# Designing a minibinder against the antitoxin HigA-1

Target, HigA-1 from Corynebacterium: MSNSLTTTDTNNHADTEITPAPHPGEILALEFLEPMNLTQYRLAQDIGVAESQISKLIHGKISLTAPLAVRLAAYFGNSAEFWSGIQQSYDLFHARLTIDVSNIPTRKIA

Starting binder, 73 residues: SDDRRIRLYRELGRNLLRQIRNDDPESGFEVIRELLEHALSQANYSPRVRAVAQEKWDEYRRVYPEAVAEEAQ

The predicted pose of the binder on its target:
């Protein structure tokens, strides 16, 4: 089942451990909004998006799109690749939990 | 909260090691670098949170000194 701890054995190799990847909404809330005392409403107003979009992002209900990454990067003074990279890590973490690749052959391309 | 931030920074350390093994170090390093630099720039973070962020930043610099050198100070 999703989110079940399949192995919590001590001394597992790092390559066998599935490391949780935070949703970008958590990063936005915890590392940016909270320490700046910045409300979702003010953020939405300042970057020109609906407050409901910011609320859904923070609650993990929607993905962080490239246009939103560009707006957040401009506002916070960091890179769009920072925001998009968090979303990619989140997506890959969840895809690896649900996609069975045991029957997919590996081919190498020179 | 402090505990959530500390957990996040420790997860970053694990993500770094995983990305080295998967031969995709550059994309993960940009995220980790920016987050830790952000945390270290926050004067209002507690000393406990900043100490963990600094610990992970130092670990990052030891593993990938060339990535830190591109930051150029």
């Amino acid at each position: 089942m999703s989110n079940s701890l399949t192995t919590t054995d001590t001394n597992n190799h790092a390559d066998t451990e599935i490391t949780p990847a935070p949703h970008p909404g958590e990063i936005l809330a915890l590392e940016f909004l909270e320490p700046m005392n910045l409300t979702q409403y003010r953020l939405a107003q300042d970057i020109g998006v609906a407050e409901s979009q910011i609320s859904k992002l923070i609650h993990g209900k929607i993905s962080l799109t490239a246009p939103l990454a560009v707006r957040l990067a401009a506002y916070f003074g960091n890179s769009a690749e920072f925001w998009s990279g968090i979303q990619q890590s989140y997506d890959l973490f969840h895809a690896r939990l649900t996609i069975d690749v045991s029957n997919i052959p590996t081919r190498k391309i020179a | 909260s402090d505990d959530r931030r500390i957990r996040l920074y420790r997860e970053l350390g694990r993500n770094l090691l995983r990305q080295i093994r998967n031969d995709d170090p550059e994309s993960g390093f940009e995220v980790i670098r920016e987050l830790l630099e952000h945390a270290l720039s926050q004067a209002n973070y507690s000393p406990r949170v900043r100490a963990v962020a600094q610990e992970k930043w130092d670990e990052y610099r030891r593993v990938y000194p060339e990535a830190v050198a591109e930051e150029a100070q």

The site includes an acidic and hydrophobic helical stretch (target Glu26 to Met36), the preceding loop, and a second surface running from target Asn78 to Arg96. The binder meets it with helices 1 and 2 and the following loop.

All structures and binding effects described here are computed predictions, not measurements. Each mutant is compared with the template, the best design so far. Changed residues always belong to the binder.

## 1. Val31 to Ile, His38 to Asn

In helix 2, Val31 rests against target Phe82 and Gly85, while His38 contacts target Phe32 and hydrogen-bonds to the Glu31 backbone. The pair is predicted to benefit binding and enters the template.

Ile31 additionally reaches target Ile86, and Asn38 keeps the hydrogen bond. The extra carbon may fill the hydrophobic patch better, though neither change is tested alone.

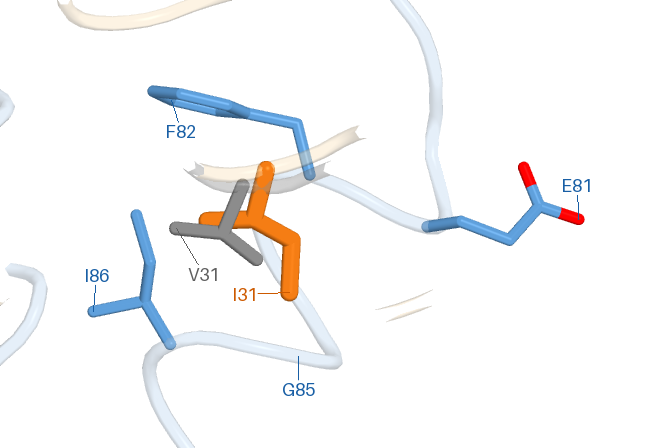
Val31 to Ile (old side chain gray, new orange) beside target Phe82, Gly85 and Ile86 (blue). Throughout, dashed lines are the polar contacts of just the one model drawn; the text counts only contacts that most of the models share.

## 2. Tyr9 to Met, Asp23 to Glu

In helix 1, Tyr9 lies against target Glu31 and hydrogen-bonds to it; Asp23 has no stable partner. Introduced into the template, these changes produce a predicted loss in binding and are dropped.

Met9 only grazes target Glu31, which also loses its salt bridge to binder Arg5, and Glu23 finds no partner. Weaker support around target Glu31 is the likely cost.

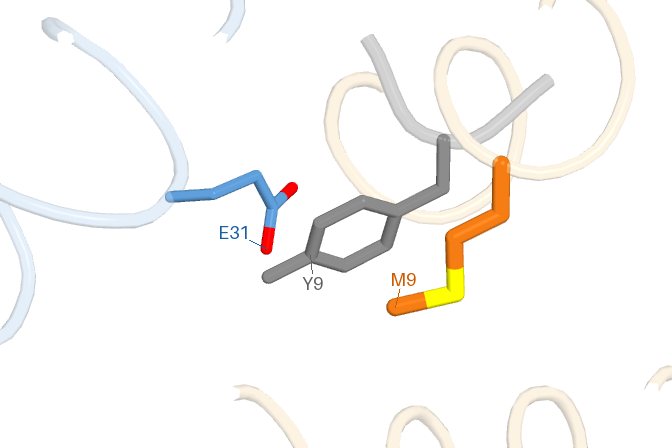
Tyr9 to Met beside target Glu31.

## 3. Leu12 to Ser, Tyr60 to Ala

Leu12 in helix 1 touches target Pro22 and Ile86; Tyr60 in helix 3 makes no lasting target contact. The computed verdict is an improved binder, which becomes the template.

Ser12 just brushes target Pro22, while binder Glu11 gains contact with target Pro20. A smaller residue may let the helix settle against the target loop, but Ala60 could also contribute.

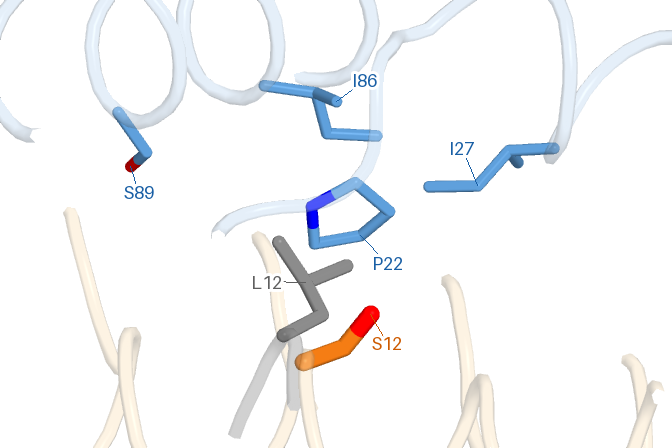
Leu12 to Ser among target Pro22, Ile27, Ile86 and Ser89.

## 4. Arg18 to Trp, Asp23 to Glu

Neither of these helix 1 residues engages the target consistently. Relative to the template, the mutant is expected to bind better, and both changes are kept.

Trp18 lies against target Arg96, and Glu23 forms a salt bridge with it. Aromatic rings suit arginine's flat, charged group, and glutamate reaches farther than aspartate. Since Glu23 makes no bridge in mutant 2, it may need Trp18 alongside.

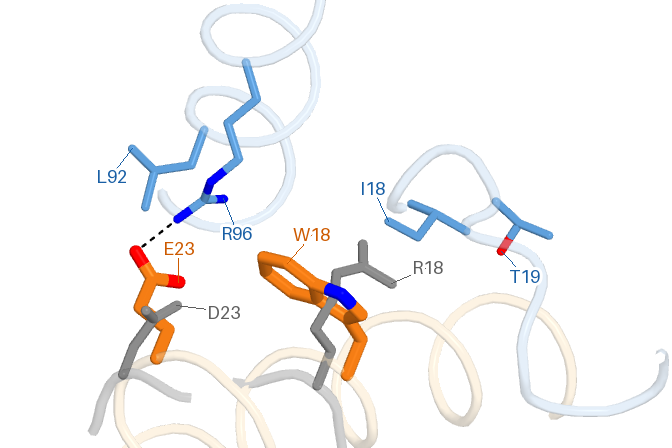
Arg18 to Trp and Asp23 to Glu with target Ile18, Thr19, Leu92 and Arg96.

## 5. Glu23 to Asp, Glu34 to Asn

Glu23 pairs with target Arg96. Binder Glu34, in helix 2, touches target Phe82 and hydrogen-bonds to the side chain and backbone of Ser79. Together the changes produce a large predicted loss in binding, so the template stands.

Asp23 loses the bridge and merely skims target Leu92; Asn34 keeps only the Phe82 contact. Both side chains are probably too short to reach their polar partners.

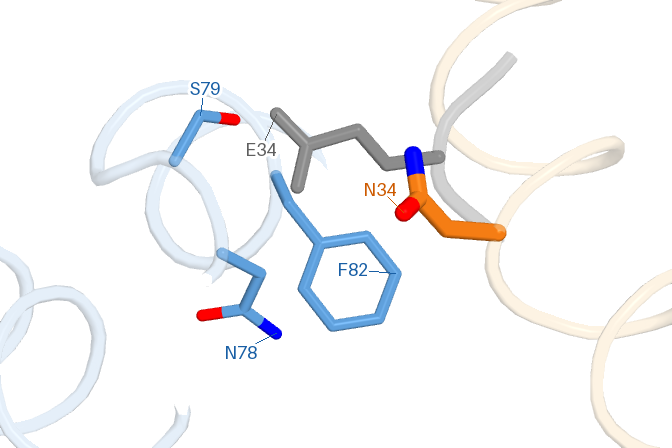
Glu34 to Asn near target Asn78, Ser79 and Phe82.

## 6. Tyr9 to Ile, Ala39 to Gly

Tyr9 hydrogen-bonds to target Glu31, which Ala39 in helix 2 lightly touches. The modelled verdict is a greatly impaired binder, and neither change is kept.

Ile9 scarcely reaches target Glu31, Gly39 loses contact, and binder Arg5 loses its salt bridge to target Glu34. Beyond the missing hydrogen bond, flexible glycine may weaken helix 2.

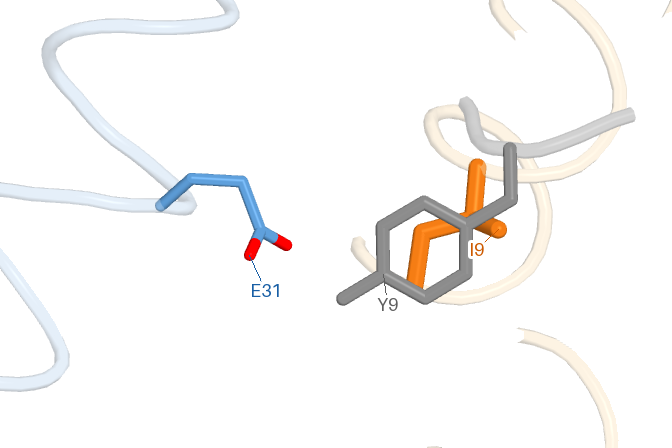
Tyr9 to Ile beside target Glu31.

## 7. Ser12 to Ile, Arg21 to Asn

Ser12 now sits against target Pro22; Arg21, also in helix 1, has no regular target partner. The pair is predicted to be strongly detrimental to binding and is discarded.

Ile12 still touches target Pro22, but binder Glu11 comes close to the like-charged target Glu26. Bulk at position 12 may shift the helix unfavorably, consistent with mutant 3, although Asn21 may share the blame.

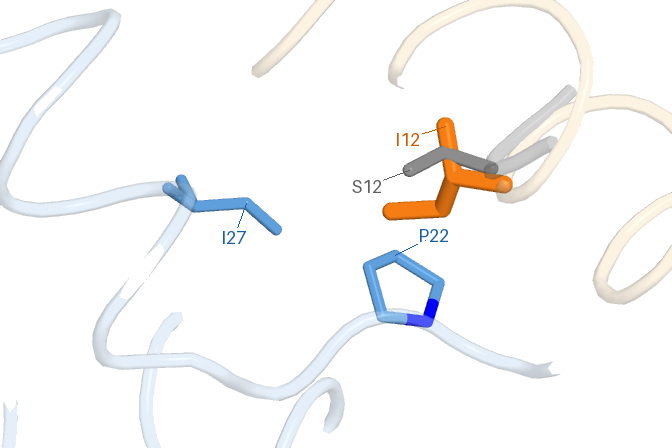
Ser12 to Ile near target Pro22 and Ile27.

## 8. Glu34 to Ser

Binder Glu34 hydrogen-bonds to target Ser79 and leans on Phe82. Introduced alone, this change produces a large computed loss in binding, and glutamate stays.

Ser34 retains contact with target Phe82 but not the Ser79 bonds. Asparagine behaves similarly, suggesting that this position needs glutamate's reach and hydrogen-bond-accepting carboxylate.

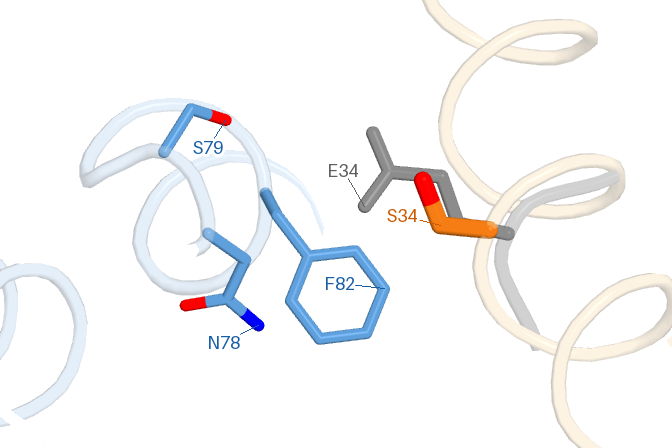
Glu34 to Ser near target Asn78, Ser79 and Phe82.

## 9. Ile31 to Thr, Ala39 to Gly

Ile31 covers target Phe82, Gly85 and Ile86, while Ala39 grazes target Glu31. The predicted verdict is an impaired binder, leaving the template unchanged.

Thr31 loses target Gly85, while Gly39 keeps its marginal contact. A smaller, polar side chain probably suits this hydrophobic patch less well, but glycine's effect cannot be separated.

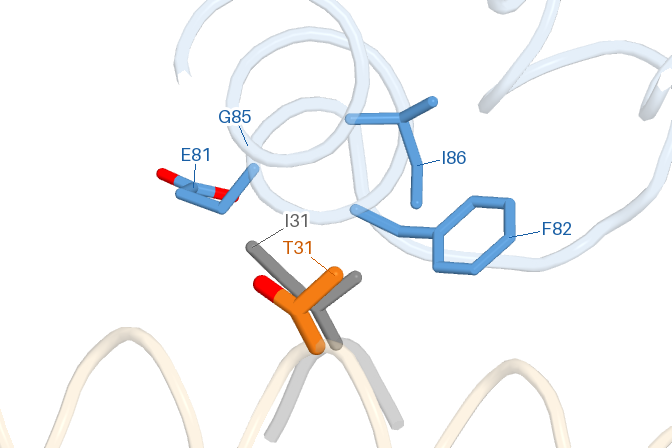
Ile31 to Thr beside target Phe82, Gly85 and Ile86.

## 10. Arg4 to Tyr, Leu8 to Met, Asn15 to Met

Along helix 1, Arg4 bridges to target Glu26 and touches Leu30; Leu8 nestles among target Pro22, Ile27, Leu30 and Glu31; Asn15 meets target Ala21. The combination is expected to harm binding severely and is dropped.

The mutant cannot be placed reliably on the target, so its contacts are unknown. Removing a salt bridge while disturbing nearby packing is a plausible cause.

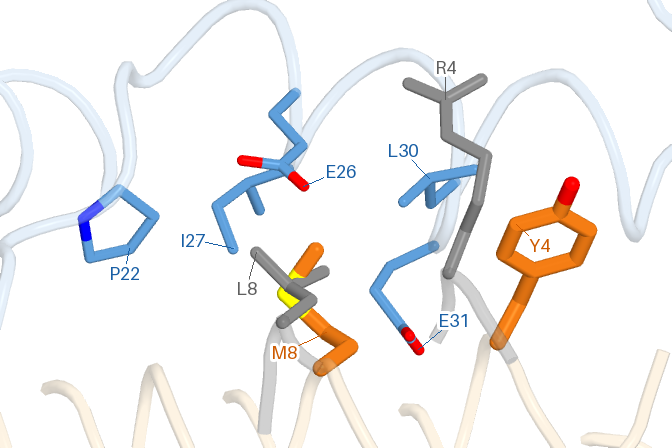
Leu8 to Met and Arg4 to Tyr with target Pro22, Glu26, Ile27, Leu30 and Glu31.

## 11. Gln19 to Leu, Tyr45 to Gly

Gln19 in helix 1 hydrogen-bonds to target Ser89. Tyr45, in the loop, hydrogen-bonds to target Glu31 and rests on Pro35. These changes produce a large predicted loss in binding and are not retained.

No dependable model of the complex emerges. Neither new side chain can hydrogen-bond, and glycine offers no ring for packing, which may explain the loss.

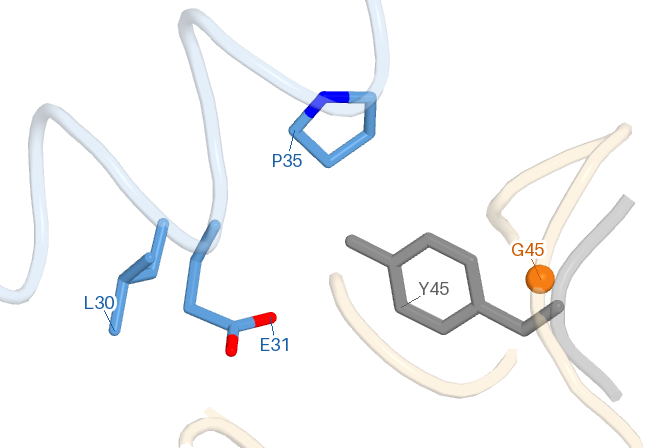
Tyr45 to Gly near target Leu30, Glu31 and Pro35.

## 12. Arg5 to Ala, Tyr9 to Ala

Arg5 in helix 1 forms salt bridges with target Glu31 and Glu34 and hydrogen-bonds to the Leu30 backbone. Tyr9 also engages target Glu31. The computed verdict is a severely impaired binder, so the template stands.

The mutant's placement is uncertain. Two alanines presumably leave this acidic patch without its main partners.

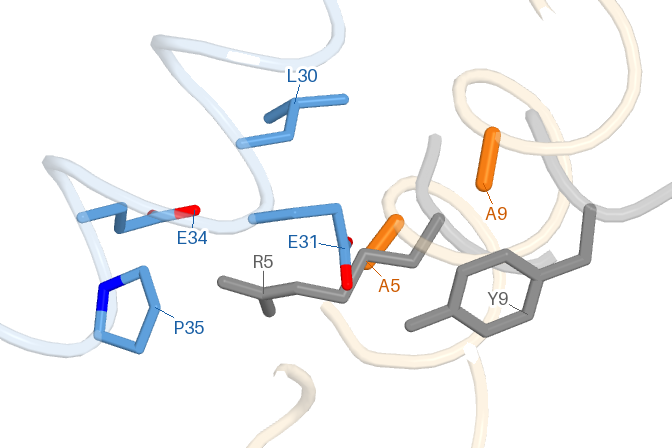
Arg5 to Ala and Tyr9 to Ala, laid onto the template's pose, with target Leu30, Glu31, Glu34 and Pro35.

## 13. Leu8 to Phe, Arg14 to Phe, Arg21 to Trp

In helix 1, Leu8 occupies the patch around target Ile27, Arg14 touches target Thr19, and Arg21 has no stable partner. The trio is predicted to be highly detrimental to binding and is discarded.

Phe8 trades target Pro22 for Glu26, neither Phe14 nor Trp21 holds a contact, and binder Gln19 loses its bond to target Ser89. The added bulk may displace the helix.

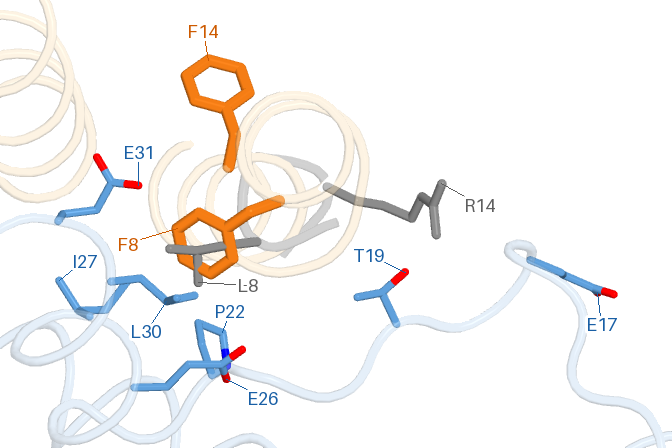
Leu8 to Phe and Arg14 to Phe with target Thr19, Pro22, Glu26, Ile27 and Leu30.

## 14. Trp18 to Leu

Trp18 lies against target Arg96. Introduced into the template, leucine produces a modelled loss in binding, so tryptophan stays.

Leu18 makes no lasting contact, and the bridge from binder Glu23 to target Arg96 disappears. This supports the inference that the large ring helps that bridge form.

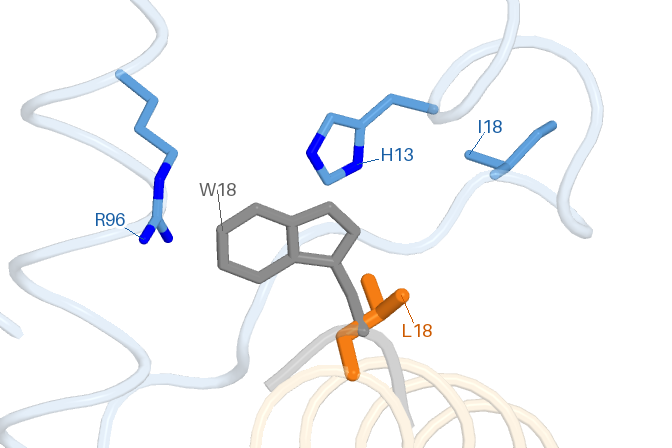
Trp18 to Leu near target His13, Ile18 and Arg96.

## 15. Leu16 to Phe

Leu16 in helix 1 lightly touches target Ser89. The predicted verdict is an improved binder, and Phe16 enters the template.

The ring presses against target Ile86 and Ser89, while binder Asn15 gains hydrogen bonds to target Thr19 and Ser89. Phenylalanine probably fills space that leucine leaves open.

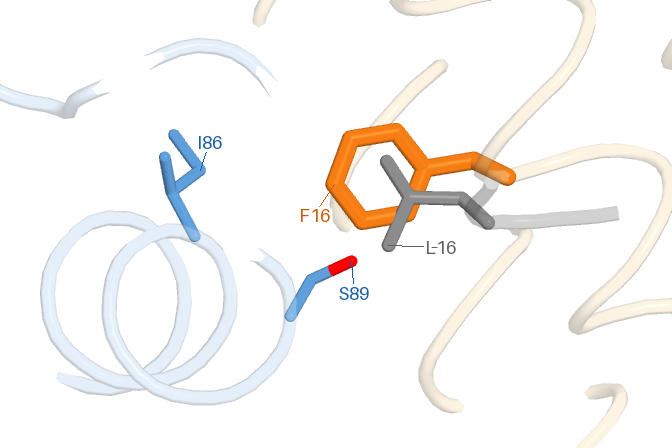
Leu16 to Phe beside target Ile86 and Ser89.

## 16. Tyr9 to Met, Glu11 to Ala, Gln19 to Lys

In helix 1, Tyr9 hydrogen-bonds to target Glu31, Glu11 touches target Pro20, and Gln19 now lacks a stable partner. The combination is expected to benefit binding and is kept.

Lys19 hydrogen-bonds to target Gln88 and Ser89, Met9 contacts target Glu31 without a hydrogen bond, and Ala11 only skims target Pro20. Given mutant 2, Met9 may be a cost outweighed by lysine's bonds or by removing a negative charge near an acidic surface.

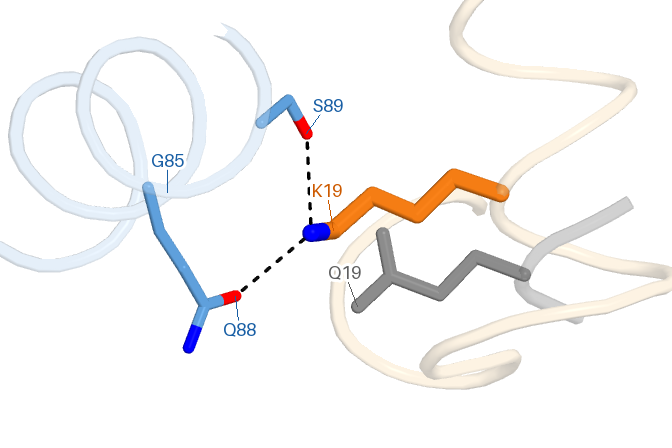
Gln19 to Lys near target Gly85, Gln88 and Ser89.

## What this target wants from a binder

Mutant 16 is the best design overall, predicted to bind far better than the start. It carries Met9, Ala11, Ser12, Phe16, Trp18, Lys19, Glu23, Ile31, Asn38 and Ala60.

Final sequence: SDDRRIRLMRASGRNFLWKIRNEDPESGFEIIRELLENALSQANYSPRVRAVAQEKWDEARRVYPEAVAEEAQ

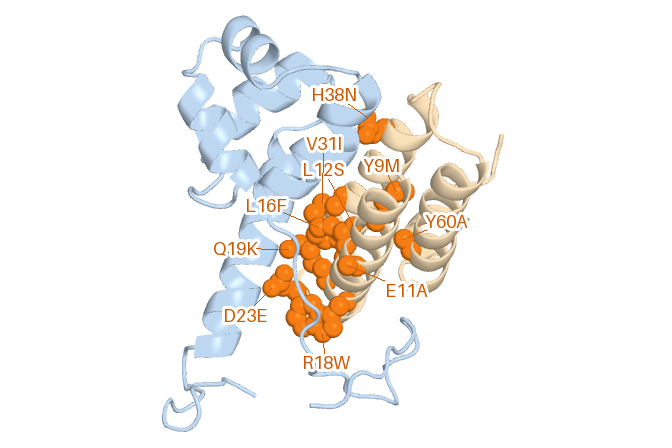
The final complex, with the target pale blue, the binder pale orange and side chains that differ from the start as orange spheres.

On binder helix 1, the predictions favor Arg4 and Arg5 facing the acidic target helix, Leu8 against target Ile27 and Leu30, and a small residue at position 12, although this evidence comes from combined changes. Single changes support aromatic rings at positions 16 and 18. In the confidently modelled final complex, Phe16 touches target Pro22, Ile27 and Ile86, while Trp18 lies along target Glu17 to Thr19 rather than Arg96, so its partner varies between models. Long charged side chains appear to suit positions 19 and 23: lysine for target Gln88 and Ser89, glutamate for target Arg96.

On helix 2 and the loop, they favor hydrophobic Ile31 over target Phe82, binder Glu34 reaching target Ser79, and Tyr45 against target Pro35.

They disfavor shortening binder Glu34 or Trp18 and, less certainly, bulk at positions 8 and 12, glycine at position 39, and stripping polar partners from target Glu31 without compensation elsewhere.